The target is bacterial holo-[acyl-carrier-protein] synthase, the enzyme that attaches a phosphopantetheine arm to acyl carrier protein. The site is mainly a face of β-strands, bordered by loops and part of a helix.

Target sequence: MILGAGIDIVEISRMERALQRQGERLRRRLFTPRERRACAGRRREAAGLALRFAAKEAGMKAVGTGWGQGVRWHDFETLETPEGLRLEVAGRALELMRAGGFGRAWLATSLTRTHALAQVVLEAAAERAAEA

The starting design is a 93-residue minibinder: MSKGKVKLEEIEKKGDFYIIKIRFSGLGMEEIRKALRKILKILIESGKLSYESLKKFMEEQVILVEEEDGDLVVVFRFKDKEDAEKVKKAFSQ

Co-folded model of the target and the binder:
Amino acid sequence: MILGAGIDIVEISRMERALQRQGERLRRRLFTPRERRACAGRRREAAGLALRFAAKEAGMKAVGTGWGQGVRWHDFETLETPEGLRLEVAGRALELMRAGGFGRAWLATSLTRTHALAQVVLEAAAERAAEA
Amino acid sequence: MSKGKVKLEEIEKKGDFYIIKIRFSGLGMEEIRKALRKILKILIESGKLSYESLKKFMEEQVILVEEEDGDLVVVFRFKDKEDAEKVKKAFSQ
């Protein structure tokens, strides 16, 4: 059962300009330490951060604005795994989603020279038949 | 007076996939985001997304973004022709 879904697309140049203007303050405000480490020092740092920002925006849309009070950027974290990129949900976002029966998040991404796109689907946990 | 538009190109078969290209001309990013969310809603509401199908869709979705003369072209891949046809039909309304 799907609890919510979201999609977002981000211009990499806008992320580049924001990073140039705000530097480390922006990185810390939007991205977790693990996300920053994953992108730091790379030729395409802004592209990696734009993708992670698109994932956060898609995740926030999947949770919905009615449930979004107190939700923070760090509540949505994109992690590298051997199988690809995965979205972790934490903090206030996780609390709100667990009240709705949250099981797991699905992430699909696309990154080109100019744009980053992320798609998030929130799936309910398996039915609680064992509780009966 | 150029007005923004969304153009769905003909469905192409490439290998094991059916390809939909969606061209966005003269649209702002928020309008593009709205169109993309409509596509996502159609795919989810199709009722075809079992757990296995959802995993496959999320793992196999390839979205290419091209810029040419101000146009953004977004590409979706589908293993199932019916899914591609549903998206095409929704944009023909």

All structures here, and every shift in binding, come from computation with no experimental confirmation. Each candidate makes a swap in the reference, the best binder so far, and is compared with it.

## Candidate 1: I63K

What does I63K, in the binder's fourth strand, do to predicted binding?

It changes little. I63 rests against target L117 and makes a backbone hydrogen bond to target S110, whereas lysine only grazes S110. Binder V62 takes over at L117, which may compensate.

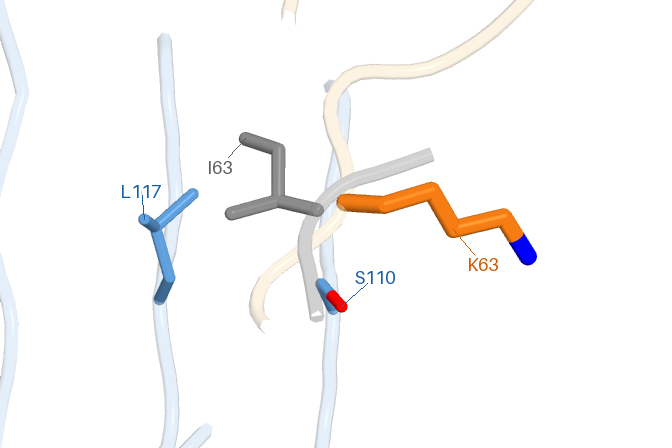
I63K near target S110 and L117, with the old side chain gray, the new one orange and target residues blue. Only one of the repeated predictions is pictured each time, with dashes for its possible hydrogen bonds; some don't hold up in repeat predictions, and the text doesn't count them.

## Candidate 2: V65S

Further along that strand, how does the small, polar swap V65S fare?

The modelled interaction holds steady. Valine lies against target I9 and H115, while serine merely brushes target T112. Binder M29 now reaches H115, so valine's nonpolar contacts seem dispensable in this arrangement.

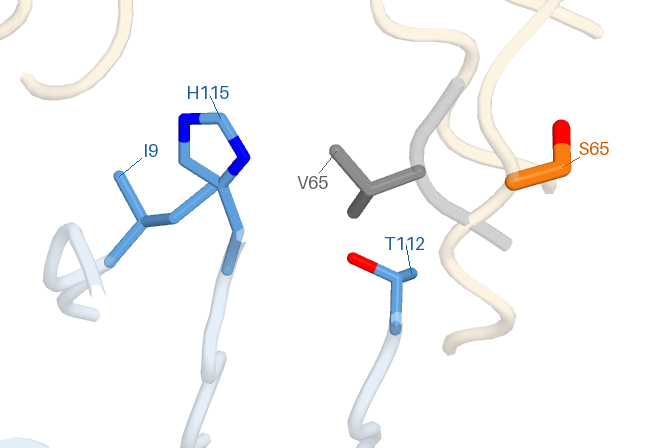
V65S with target I9, T112 and H115.

## Candidate 3: V65N

Does the larger amide of V65N behave differently?

No, it also ties by the score. Asparagine likewise leaves target I9 and H115 and skims T112. Binder L64 and M29 move onto I9 and H115 respectively, apparently filling in.

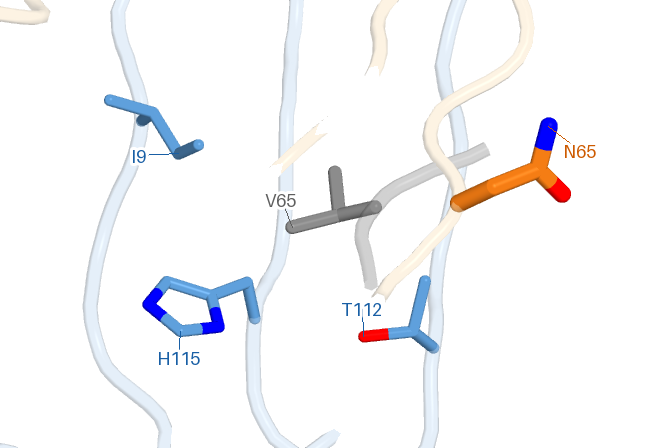
V65N beside target I9, T112 and H115.

## Candidate 4: R33I

What happens when R33I puts a branched hydrocarbon in the first helix?

The swap is predicted to diminish binding sharply. R33 forms a salt bridge with target D8 and a hydrogen bond to the backbone of target I9, despite the like charge of target R14 nearby. Isoleucine's side chain can supply neither, a likely reason why no reliable binding arrangement emerges.

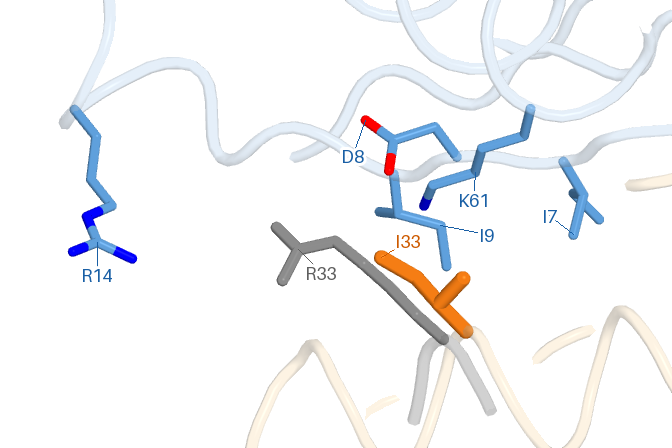
R33I with target I7, D8, I9, R14 and K61.

## Candidate 5: L72F

How does an aromatic ring in the fifth strand, L72F, compare?

Predicted binding is essentially unchanged. Leucine touches target H115, and phenylalanine keeps that contact while extending to target I9. There appears to be room for the ring, but little reward.

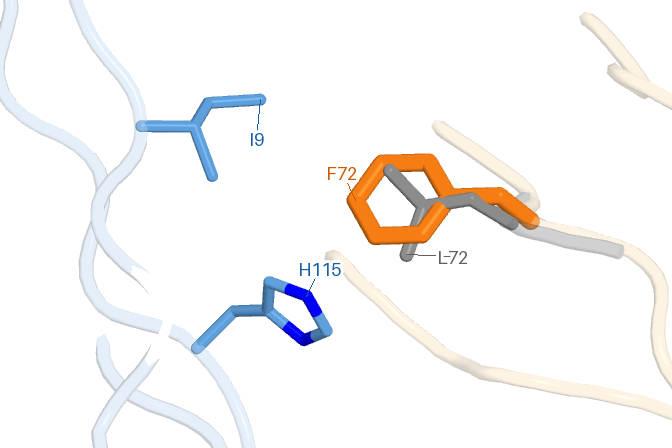
L72F next to target I9 and H115.

## Candidate 6: L36Y

And an aromatic ring in the first helix, L36Y?

This candidate is far inferior by the score. L36 nestles against target I7 and I9, a good hydrophobic match. With tyrosine the complex cannot be modelled with confidence, perhaps because the bulky ring and its hydroxyl fit poorly against that patch.

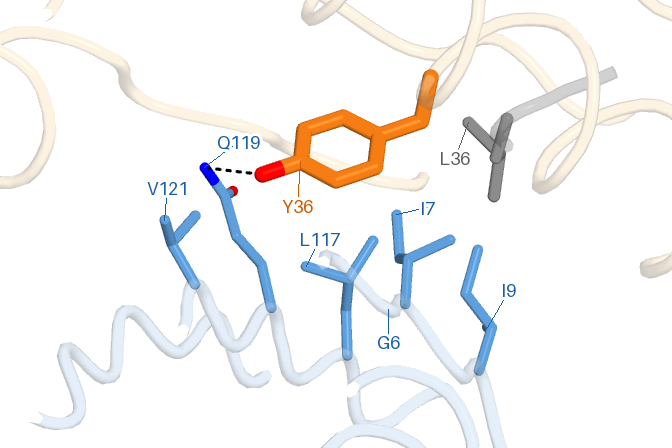
L36Y among target G6, I7, I9, L117, Q119 and V121.

## Candidate 7: E67K

What follows from reversing a charge in the fourth strand with E67K?

The modelled interaction stays about level. Glutamate leans on target T114 and H115, while lysine finds no lasting partner. These contacts seem to contribute little in the starting design.

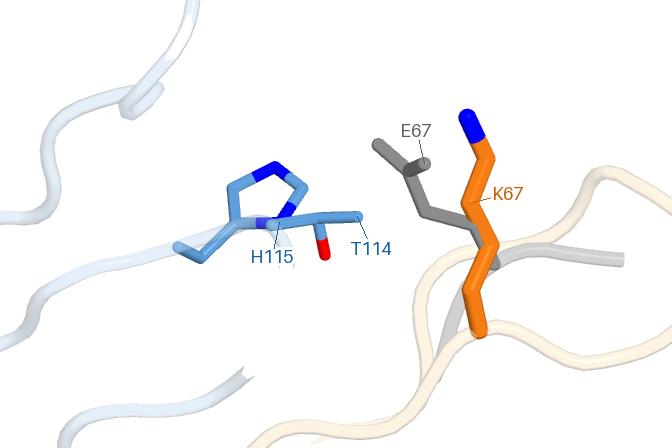
E67K near target T114 and H115.

## Candidate 8: Y51F

What is the effect of removing a hydroxyl with Y51F, in the loop after the first helix?

By the score, hardly any. Phenylalanine meets target W106 and E123 just as tyrosine does, although binder L54 slips off W106. The hydroxyl looks unnecessary.

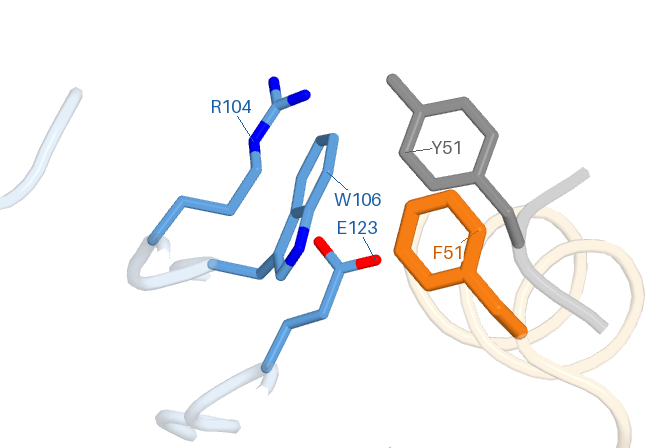
Y51F with target R104, W106 and E123.

## Candidate 9: R33Y

How does R33Y, with a large side chain able to hydrogen bond, perform?

The modelled interaction gets much weaker, and the binder's placement becomes uncertain. Tyrosine lacks the charge to pair with target D8 and may be unable to reach the target I9 backbone as arginine does. Together with R33I, this suggests that bulk cannot replace arginine's charged tip.

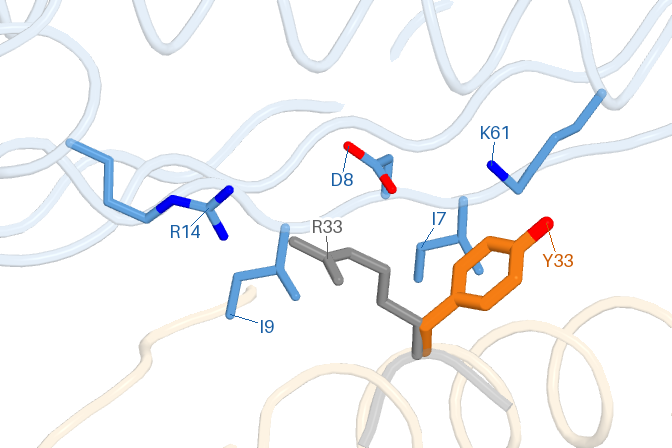
R33Y laid onto the earlier design's pose, with target I7, D8, I9, R14 and K61.

## Candidate 10: I63L

Does moving a side-chain branch with I63L matter?

The candidate is on a par with the reference. Like lysine, leucine gives up the backbone hydrogen bond to target S110 and cedes target L117 to binder V62. The strand seems to have more than one comparable way to sit.

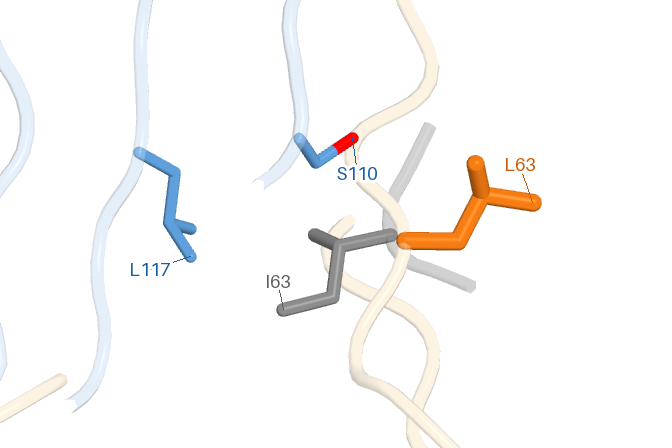
I63L beside target S110 and L117.

## Candidate 11: Y51L

What if Y51L removes the loop's aromatic ring altogether?

Predicted binding stays much the same. Leucine leaves target W106, keeps E123 and picks up M1 and I2 at the target's N-terminus. The ring, like its hydroxyl, appears optional.

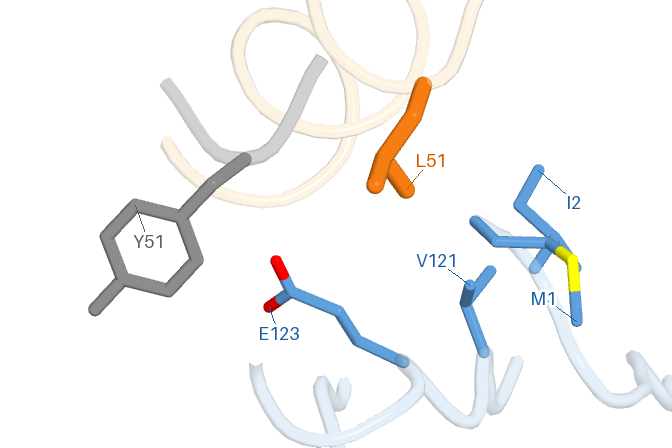
Y51L, with the old binder laid onto the new pose, near target M1, I2, V121 and E123.

## Candidate 12: R37E

What does a charge reversal in the first helix, R37E, bring?

It is predicted to boost binding, and this candidate becomes the reference. R37 lies against target I7 and K61, putting like charges together. Glutamate keeps both contacts and forms a salt bridge with K61, so turning repulsion into attraction is the probable cause.

The interface also shifts. Binder V65 gains a backbone hydrogen bond to target S110, binder M29 and I44 reach target H115 and A5 respectively, and binder Y51 leaves target W106 and E123.

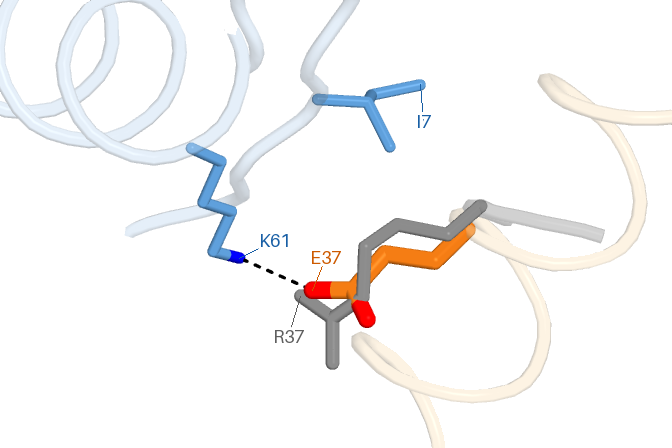
R37E with target I7 and K61.

## Candidate 13: I32P

With R37E in place, how does I32P in the first helix fare?

It scores about even, so the reference stands. Both residues only skim target I9, and binder I63 loses its hold on target S110 and Q119. Proline often disrupts helices, but may be tolerated this near the helix's beginning.

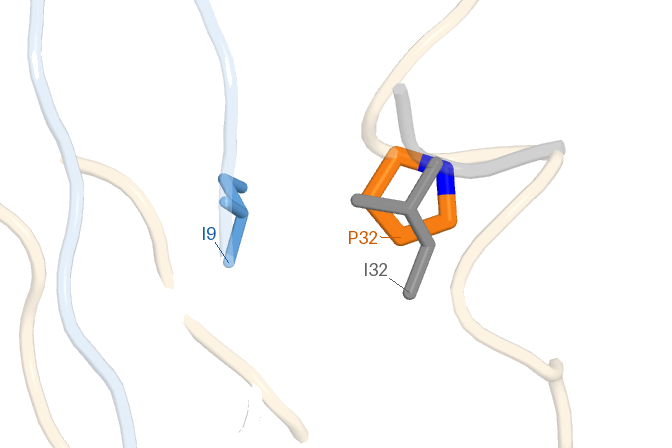
I32P near target I9.

## Candidate 14: K55I

What comes of making the second helix more hydrophobic with K55I?

The modelled interaction gets weaker. Both side chains touch target W106, but binder L54 loses target W106 and E123, and binder Q61 loses its hydrogen bond to target Q119. Branched isoleucine may seat the helix less well than flexible lysine.

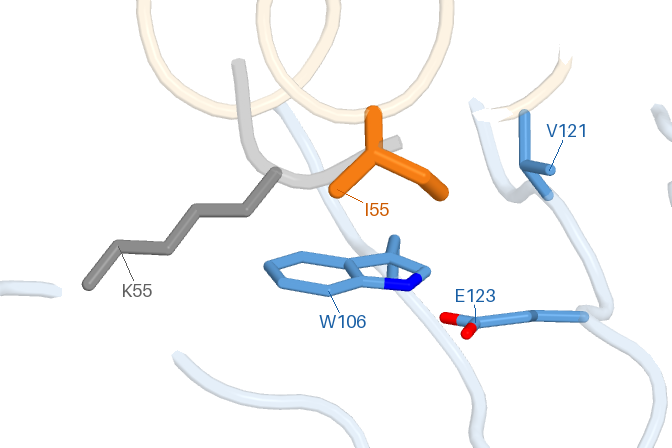
K55I with target W106, V121 and E123.

## Candidate 15: E67I

How does the nonpolar swap E67I compare in the fourth strand?

It is inferior by the score. In this reference E67 hydrogen bonds to target T114, whereas isoleucine only brushes T114 and H115. Binder Q61's bond to target Q119 also goes. E67 has no such hydrogen bond in the starting design, which may explain why E67K is neutral there.

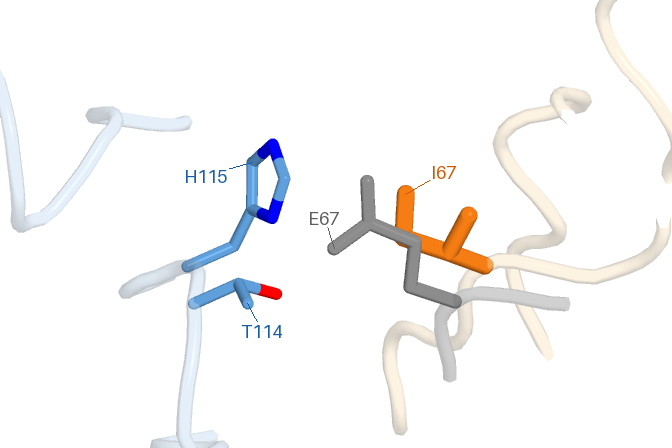
E67I beside target T114 and H115.

## Candidate 16: E37V

What happens when E37V puts an uncharged residue in the first helix?

Predicted binding drops steeply. Valine still touches target I7 but loses K61 and the salt bridge, and the contacts that binder M29, I44 and V65 gain with R37E disappear. Avoiding arginine's repulsion is apparently not enough, since reach and opposite charge seem to matter too.

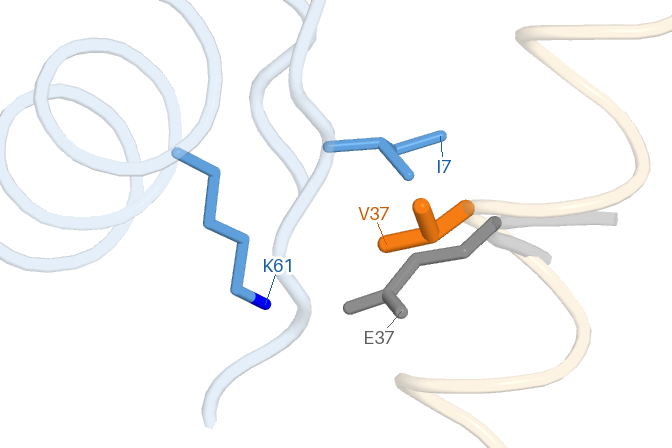
E37V with target I7 and K61.

## Candidate 17: D80N

What does D80N, which neutralizes a charge in a binder loop, do?

The modelled interaction gets stronger, and the swap joins R37E in the reference. Neither aspartate nor asparagine has a stable contact with the target. Elsewhere, binder K48 reaches target I2 and binder R33 is no longer close to target R14. Any effect is presumably indirect, as the contacts at position 80 do not explain it.

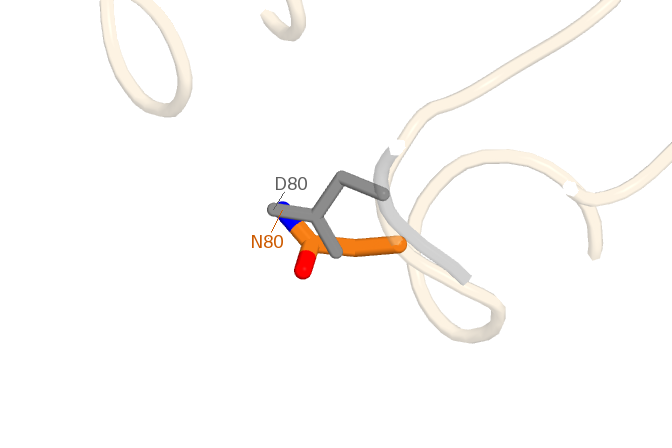
D80N, with no target residue close enough to be drawn.

## Candidate 18: V65A

With R37E + D80N in place, what does trimming a side chain by V65A do?

It is predicted to diminish binding. V65 now rests on target T112 and makes a backbone hydrogen bond to target S110. Alanine loses that bond and scarcely reaches T112, while binder K48 leaves target I2. Valine may steady the strand in this arrangement, a role it seems to lack in the starting design, where serine and asparagine are neutral.

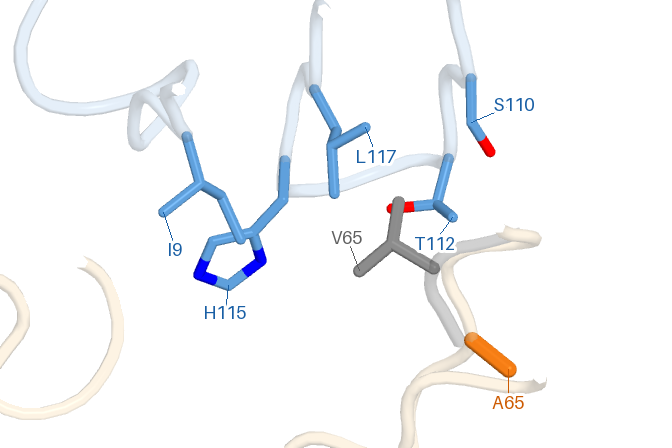
V65A among target I9, S110, T112, H115 and L117.

## The final design

The best design carries R37E + D80N. It is far superior to the start by the score, and its interface is predicted with confidence.

Final sequence: MSKGKVKLEEIEKKGDFYIIKIRFSGLGMEEIRKALEKILKILIESGKLSYESLKKFMEEQVILVEEEDGDLVVVFRFKNKEDAEKVKKAFSQ

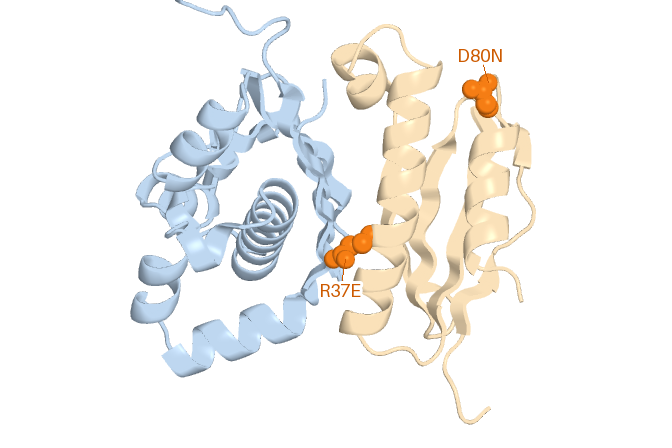
The whole final complex, with the target pale blue, the binder pale orange and the side chains that differ from the start as orange spheres.

## What this target wants

The predictions favor a first helix with hydrophobic packing and matched charges. Binder R33 pairs with target D8 and bonds to the I9 backbone, binder E37 pairs with target K61, and binder L36 fits against target I7 and I9. They strongly disfavor isoleucine or tyrosine at 33, tyrosine at 36 and valine at 37, and prefer an acid to arginine opposite K61.

Around this core, binder M29, L40, L54 and M58 supply nonpolar contacts across the target's strands, and binder Q61 hydrogen bonds to target Q119, though none is tested by a swap. Beside target W106, the predictions prefer lysine to isoleucine at binder position 55. Once E37 is present, they favor valine over alanine at 65, near target S110 and T112, and hydrogen-bonding glutamate over isoleucine at 67, near target T114. Asparagine at 80 is favored for reasons that remain unclear.

Binder positions 32, 51, 63 and 72 accept the swaps tried with little predicted change. Tolerance deserves rechecking whenever the interface shifts, as positions 65 and 67 suggest.